The target was Sigma 54 modulation factor: MQIEITGNVEITEGMVSFISHKMSKLERLHPSANYARVSVKVENDHQEVMAFIFDTSGKEVIAKAKGSDAYEATDRMVDVAARQLAKCGGKKGKGKGKVKIDFGE

The starting nanobody, numbered sequentially along the chain: QVQLVESGGGLVQAGGSLRLSCAASGFTAEYVVMHWYRQAPGKEREWVAAININFGYTHYADSVKGRFTISRDNAKNTVYLQMNSLKPEDTAVYYCNVRLYESPEDVSEYWGQGTQVTVSA

This is the structural model for those sequences.
């Protein structure tokens, strides 16, 4: 899996290795997943890790999680992604209100 | 109501260029990912390119990398596919697709009706 990692903080070699290792778990679940873009964001002493994961068929999974550090956030993000990649259980909207997205952002 | 309107298809000689447009309206969502797909006669629909509208991330199928560019115009709510160095193998109906994410786990998918691209030798 090709992985691009970005962040609003310095991304250390140890963090690259950790993220890459955890992402290999998703590749085992989805062998066709060939590209991921992972972002790390520090915000008020919380860290958020978000991934867009693409496969060769054009399907994507979006996963996001928070943690006390980027390692914990990565673990939680990977667990979210694994659940979303699972086919059973169907996806259900829970009556959330509309969320406006401004293309100009 | 979600609406996707493709345009810009046509007949072009090999080596030529076309730009497809997909005007999108009638939705709001936390994340929006737009795609181009194509389907040649007698073949399965295949993915071509994607753009994340929120962040501008792009991704391409290997068969089109370096020749096709997906882009967005936020003011017009329009996504473009610039197709350069066209080959007869690129002949297909091209479909605009959008996936709307209210949350990472809550996705709705919509398709345009398609626009024909024909590349002559």
């Amino acid at each position: 899996m090709q992985i691009e990692i970005t962040g609003n903080v310095e991304i250390t070699e140890g963090m690259v290795s950790f993220i890459s290792h955890k992402m290999s778990k998703l590749e085992r679940l989805h062998p066709s997943a060939n590209y991921a873009r992972v972002s790390v964001k520090v915000e008020n002493d919380h860290q958020e890790v978000m991934a867009f994961i693409f496969d060769t068929s054009g399907k994507e999974v979006i996963a996001k999680a928070k943690g006390s550090d980027a390692y914990e956030a990565t673990d939680r993000m990977v667990d979210v992604a694994a659940r979303q990649l699972a086919k059973c259980g169907g996806k259900k909207g829970k009556g959330k209100g509309k969320v406006k997205i401004d293309f100009g952002e | 109501q979600v609406q996707l309107v493709e345009s810009g298809g046509g007949l072009v000689q090999a080596g030529g260029s076309l730009r497809l447009s997909c005007a999108a309206s009638g939705f709001t969502a936390e994340y929006v990912v737009m795609h181009w797909y194509r389907q040649a006669p007698g073949k399965e629909r295949e993915w071509v390119a994607a753009i994340n509208i929120n962040f501008g991330y792009t991704h391409y199928a290997d068969s089109v990398k370096g020749r096709f560019t997906i882009s967005r115009d936020n003011a017009k709510n329009t996504v473009y596919l610039q197709m350069n160095s066209l080959k007869p193998e690129d002949t297909a109906v091209y479909y605009c697709n959008v996936r709307l994410y209210e949350s990472p786990e809550d996705v709705s998918e919509y398709w345009g009706q398609g626009t024909q691209v024909t590349v002559s030798a």

All structures and outcomes here were computed, not measured, with each predicted complex judged at its binding interface.

## Variant 1: V107M

V107M left predicted binding about unchanged, so the starting design remained the template. In CDR3, Val107 had rested against the target's Lys91, whereas methionine found no steady partner in a shifted pose. That contact appeared dispensable.

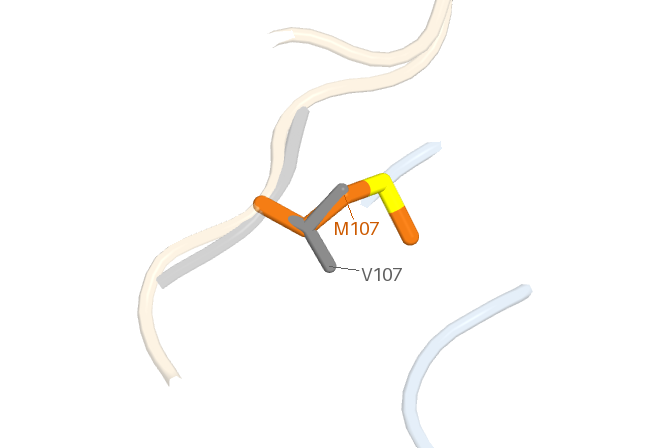
V107M, with the old side chain gray and the new one orange; target residues, blue in these close-ups, are too distant to appear. Dashes in these pictures mark polar contacts in a single prediction; some don't hold up in repeat predictions, and the text doesn't count them.

## Variant 2: F27L/Y57R/R99V

F27L/Y57R/R99V was a far poorer predicted binder and could not be placed reliably on the target. Valine could not keep Arg99's salt bridge to target Glu60, and arginine at 57 would face the like-charged target Arg37. Either could have hurt, as could shrinking Phe27, which had lain against target Phe103.

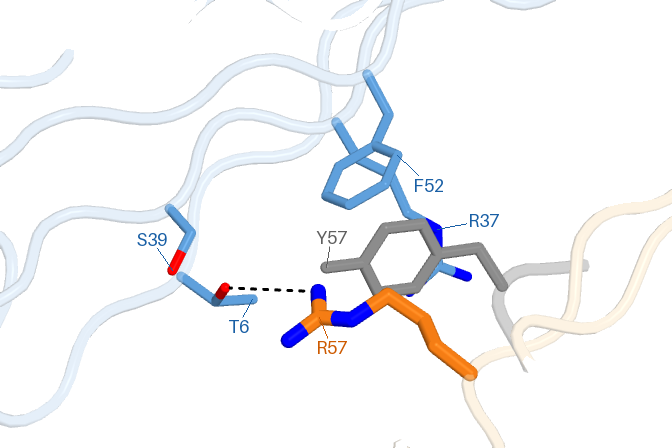
Y57R with target Thr6, Arg37, Ser39 and Phe52.

## Variant 3: A29L

A29L gave a poorer predicted binder, with an uncertain pose. Ala29 in CDR1 had made a backbone-to-backbone hydrogen bond with target Val99. Leucine retains those backbone atoms, so its bulk may have hindered the close approach.

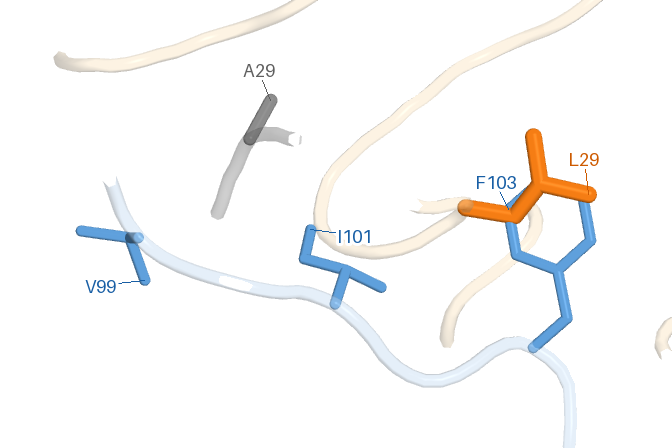
A29L laid onto the earlier pose, with target Val99, Ile101 and Phe103.

## Variant 4: V32F/E105Q

With V32F/E105Q, the nanobody was a poorer predicted binder. The pose moved, CDR1 position 32 lost its faint contact with target Ile101, and CDR3 position 105 left the target's helical Gln84 for Phe103. Neither substitution could be blamed individually.

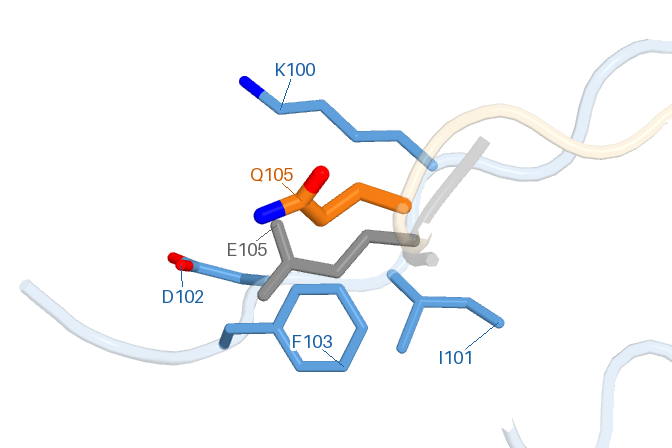
E105Q with target Lys100, Ile101, Asp102 and Phe103.

## Variant 5: V33I/S103T/V107M

V33I/S103T/V107M was a better predicted binder and became the template. Ile33 in CDR1 kept valine's partners, target Phe52 and Glu60, while Thr103, like serine, had no steady contact and Met107 only grazed target Lys98. The shifted pose brought the binder's Tyr31 onto target Phe52, which may have helped, but no single substitution could be credited.

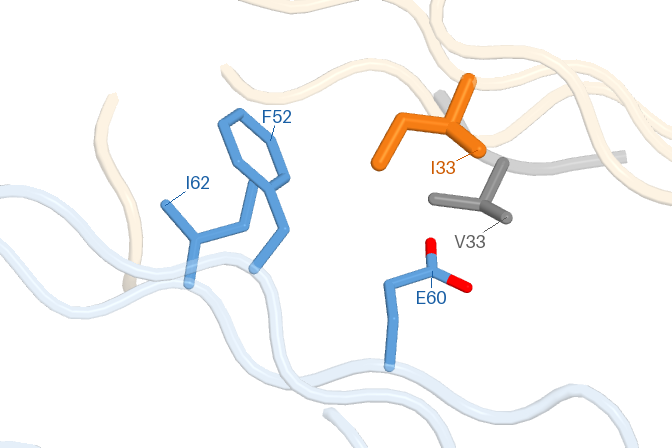
V33I with target Phe52, Glu60 and Ile62.

## Variant 6: A50V/H59F/D106G

A50V/H59F/D106G made a poorer predicted binder. In CDR2, Val50 packed more fully against target Phe54, and Phe59 kept histidine's partners, target Tyr35 and Phe54. Gly106 lost only a marginal contact with target Lys98. The pose shifted, but these contacts did not explain the decline.

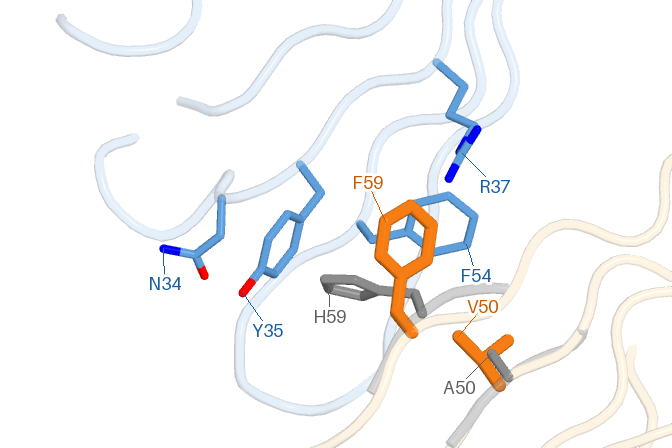
H59F and A50V with target Asn34, Tyr35, Arg37 and Phe54.

## Variant 7: Y31V/R99Y/Y101D

Y31V/R99Y/Y101D was a much poorer predicted binder, without a dependable pose. Tyr31 had covered target Met50, Phe52 and Ile62 and hydrogen-bonded to Lys64, while the binder's Arg99 and Tyr101 had both engaged target Glu60. Losing these interactions and introducing aspartate near that glutamate plausibly undid the interface.

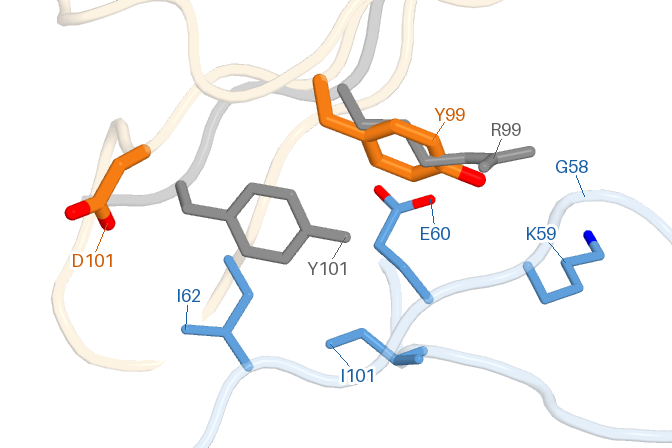
Y101D and R99Y laid onto the earlier pose, with target Gly58, Lys59, Glu60 and Ile62.

## Variant 8: I33K/F55W

I33K/F55W also yielded a far poorer predicted binder, with no trustworthy placement. Ile33 had sat against target Phe52 and Glu60, and Phe55 against target Met50 and Phe52. Burying lysine's charge could be costly even near a glutamate, and tryptophan may have been too large.

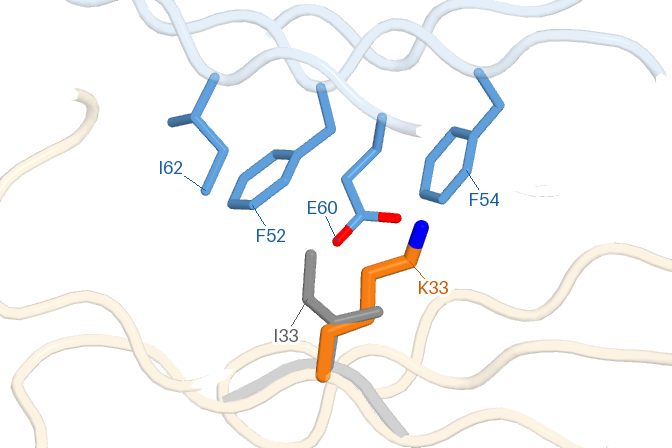
I33K laid onto the earlier pose, with target Phe52, Phe54, Glu60 and Ile62.

## Variant 9: H35Y/N52Y

H35Y/N52Y was a far poorer predicted binder. Tyr35 in CDR1 kept histidine's hydrogen bond to target Glu60 and added one to the Gly58 backbone. Tyr52 in CDR2 packed against target Phe52 and Phe54, where asparagine had scarcely reached Phe52. The added contacts did not explain the loss, although the larger rings may have forced the accompanying pose shift.

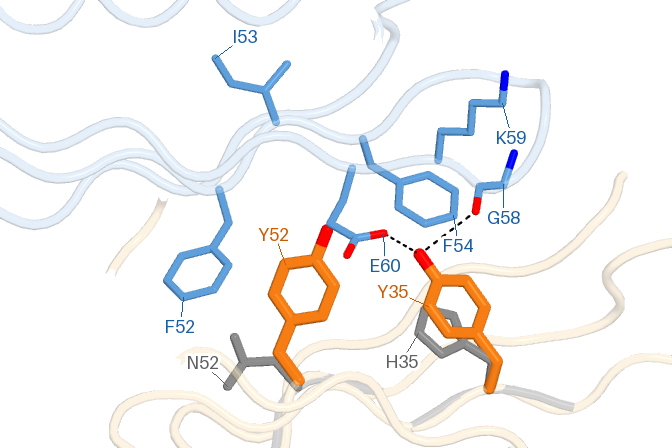
H35Y and N52Y with target Phe52, Phe54, Gly58 and Glu60.

## Variant 10: D106F/S108F

D106F/S108F was neither a better nor a poorer predicted binder, and the template stayed. Both CDR3 positions had only brushed the target's tail; now Phe106 lay against its Lys91 and Gly93, and Phe108 along Gly93 to Gly95. The shifted pose also paired binder Glu30 with target Lys64. This glycine- and lysine-rich tail is probably flexible, which could make packing against it unrewarding.

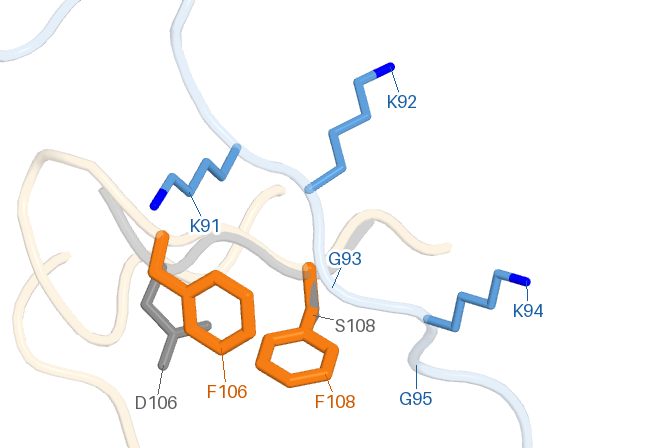
S108F and D106F with target Lys91 through Gly95.

## Variant 11: Y57F

Y57F produced a better predicted binder and was carried forward as the template. Tyr57 in CDR2 had leaned on target Arg37; phenylalanine kept that contact and also reached target Phe52 and Phe54. Removing the hydroxyl probably let the ring settle into this aromatic patch on the sheet.

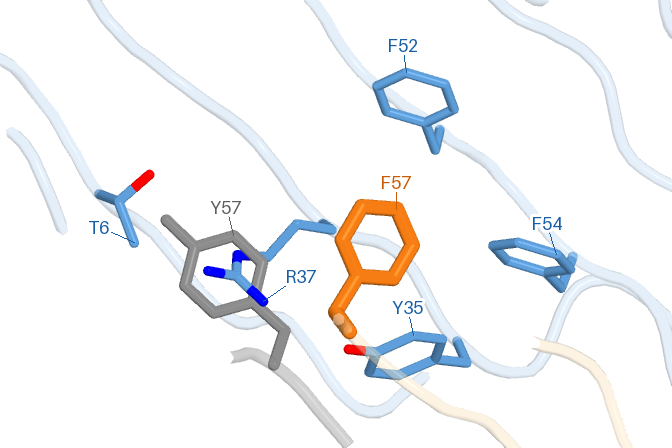
Y57F with target Tyr35, Arg37, Phe52 and Phe54.

## Variant 12: H59W/S108L/E109L

H59W/S108L/E109L was a much poorer predicted binder, with an altered pose. Trp59 still met target Tyr35 and Phe54 but lacked the hydrogen bond His59 had made to target Asn34 in this template, a possible cause. In the target's tail, Leu108 merely skimmed Lys96, and Leu109 traded light contacts for packing against Lys91.

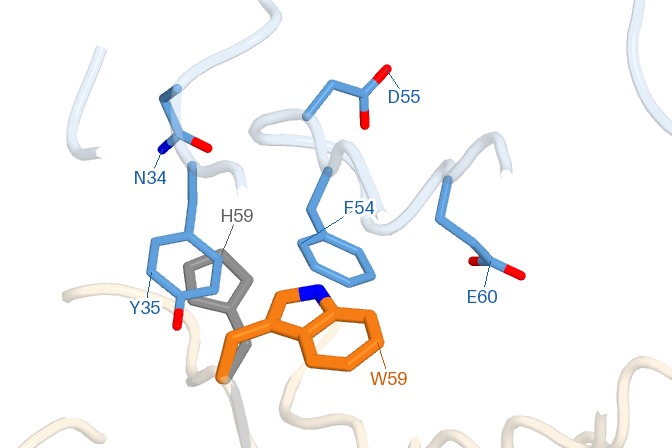
H59W with target Asn34, Tyr35 and Phe54.

## Variant 13: V32I/I53L/M107V

V32I/I53L/M107V was about as good a predicted binder as the template, which was retained. Position 32 still had no steady partner. As the pose moved, position 53 let go of target Phe103 and position 107 of target Lys92, again suggesting that these tail contacts mattered little.

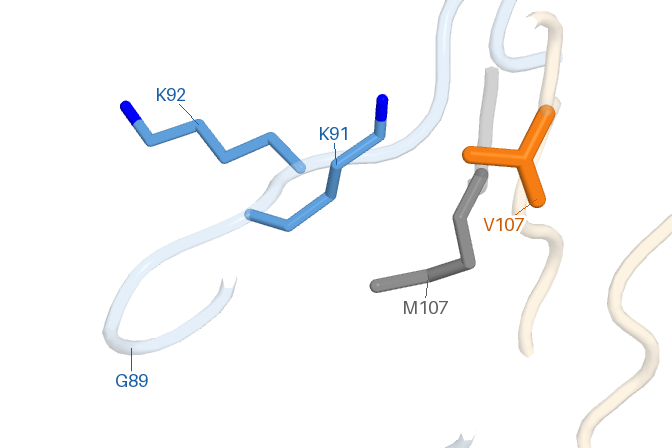
M107V with target Gly89, Lys91 and Lys92.

## Variant 14: R99K

R99K made the nanobody a poorer predicted binder. Lysine preserved both the salt bridge to target Glu60 and the hydrogen bond to the Gly58 backbone, but the pose shifted. Arginine's longer reach and flat guanidinium group may serve these partners with better geometry.

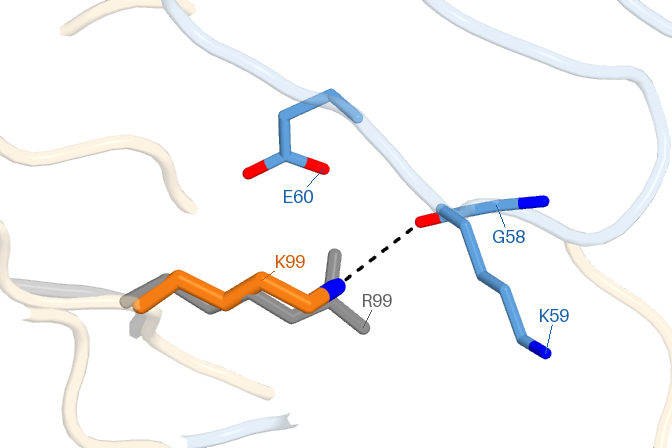
R99K with target Gly58, Lys59 and Glu60.

## Variant 15: Y31T/P104G

Y31T/P104G was a poorer predicted binder. Thr31 kept target Phe52 and Ile62 but lost Met50 and the hydrogen bond to Lys64. Gly104 gave up proline's contact with target Ile62, and binder Phe55 left target Met50 as the pose changed. The smaller residues probably left this hydrophobic strip less well covered.

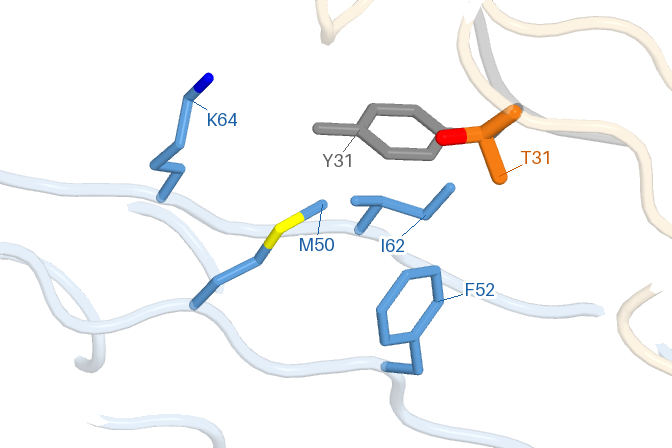
Y31T with target Met50, Phe52, Ile62 and Lys64.

## Variant 16: E109L

E109L on its own gave a poorer predicted binder. Glu109 had lightly touched target Lys92 and Gly93, whereas leucine held no steady contact, and the shifted pose lost binder Tyr31's hydrogen bond to target Lys64. A negative charge may suit this lysine-rich neighborhood, which could also partly explain variant 12.

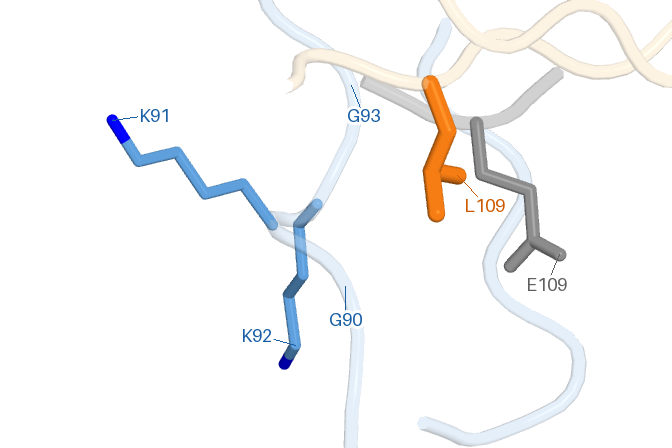
E109L with target Gly90, Lys91, Lys92 and Gly93.

## Variant 17: N54Q

N54Q made no appreciable difference to predicted binding and was not kept. Neither amide at this CDR2 position had a steady target contact, consistent with the neutral result.

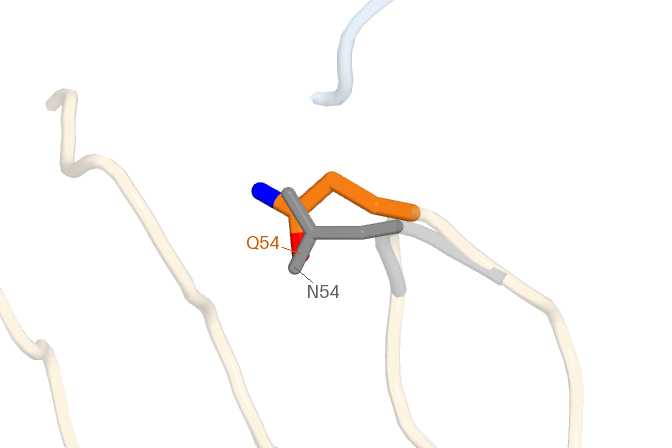
N54Q, with no target residue near enough to be drawn.

## Variant 18: I33V/F55E

I33V/F55E was a better predicted binder and became the template. Val33 kept isoleucine's contacts with target Phe52, Phe54 and Glu60. Position 55 exchanged packing against target Met50 and Phe52 for a salt bridge with Arg37, and the shifted pose set binder Ala50 against target Phe54. The new charge pair was a plausible source of the gain, though F55E was never tested alone.

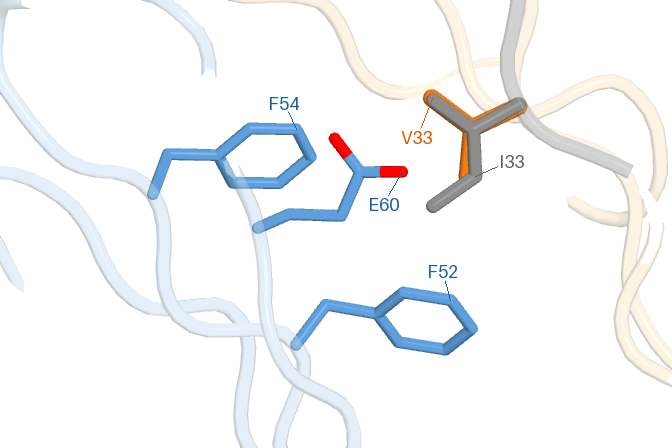
I33V with target Phe52, Phe54 and Glu60.

## The best design

Variant 18 was the best overall, a far better predicted binder than the start, with a confidently modelled interface. It carried F55E/Y57F/S103T/V107M, with position 33 back to valine.

Its sequence: QVQLVESGGGLVQAGGSLRLSCAASGFTAEYVVMHWYRQAPGKEREWVAAININEGFTHYADSVKGRFTISRDNAKNTVYLQMNSLKPEDTAVYYCNVRLYETPEDMSEYWGQGTQVTVSA

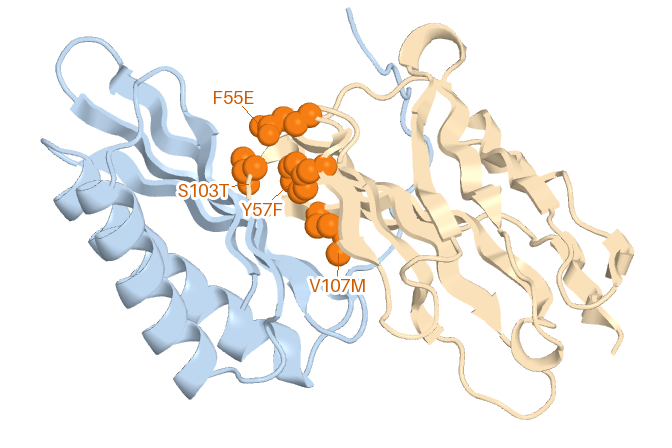
The final complex, target pale blue and binder pale orange, with side chains that differ from the start as orange spheres.

## What the target wanted

The predictions favored covering the target's sheet with hydrophobic side chains while satisfying the charges around them. On the binder, that meant Phe57 against target Tyr35, Arg37, Phe52 and Phe54, and Tyr31 across target Met50, Phe52 and Ile62, hydrogen-bonded to Lys64. Valine or isoleucine fitted at 33, with Ala50, Pro104 and framework Trp47 completing the packing.

Target Glu60 was the polar center, held by the binder's His35, Tyr101 and Arg99, where even lysine fell short. Binder Glu55 complemented target Arg37, and His59 offered both a ring and a hydrogen bond to target Asn34.

The predictions disfavored leucine at binder positions 29 and 109. They also argued against larger rings at 35, 52, 55 and 59, positive charge at 33 and 57, and smaller residues at 31, although these were tried only in combinations. Extra packing against the target's tail brought no evident predicted benefit.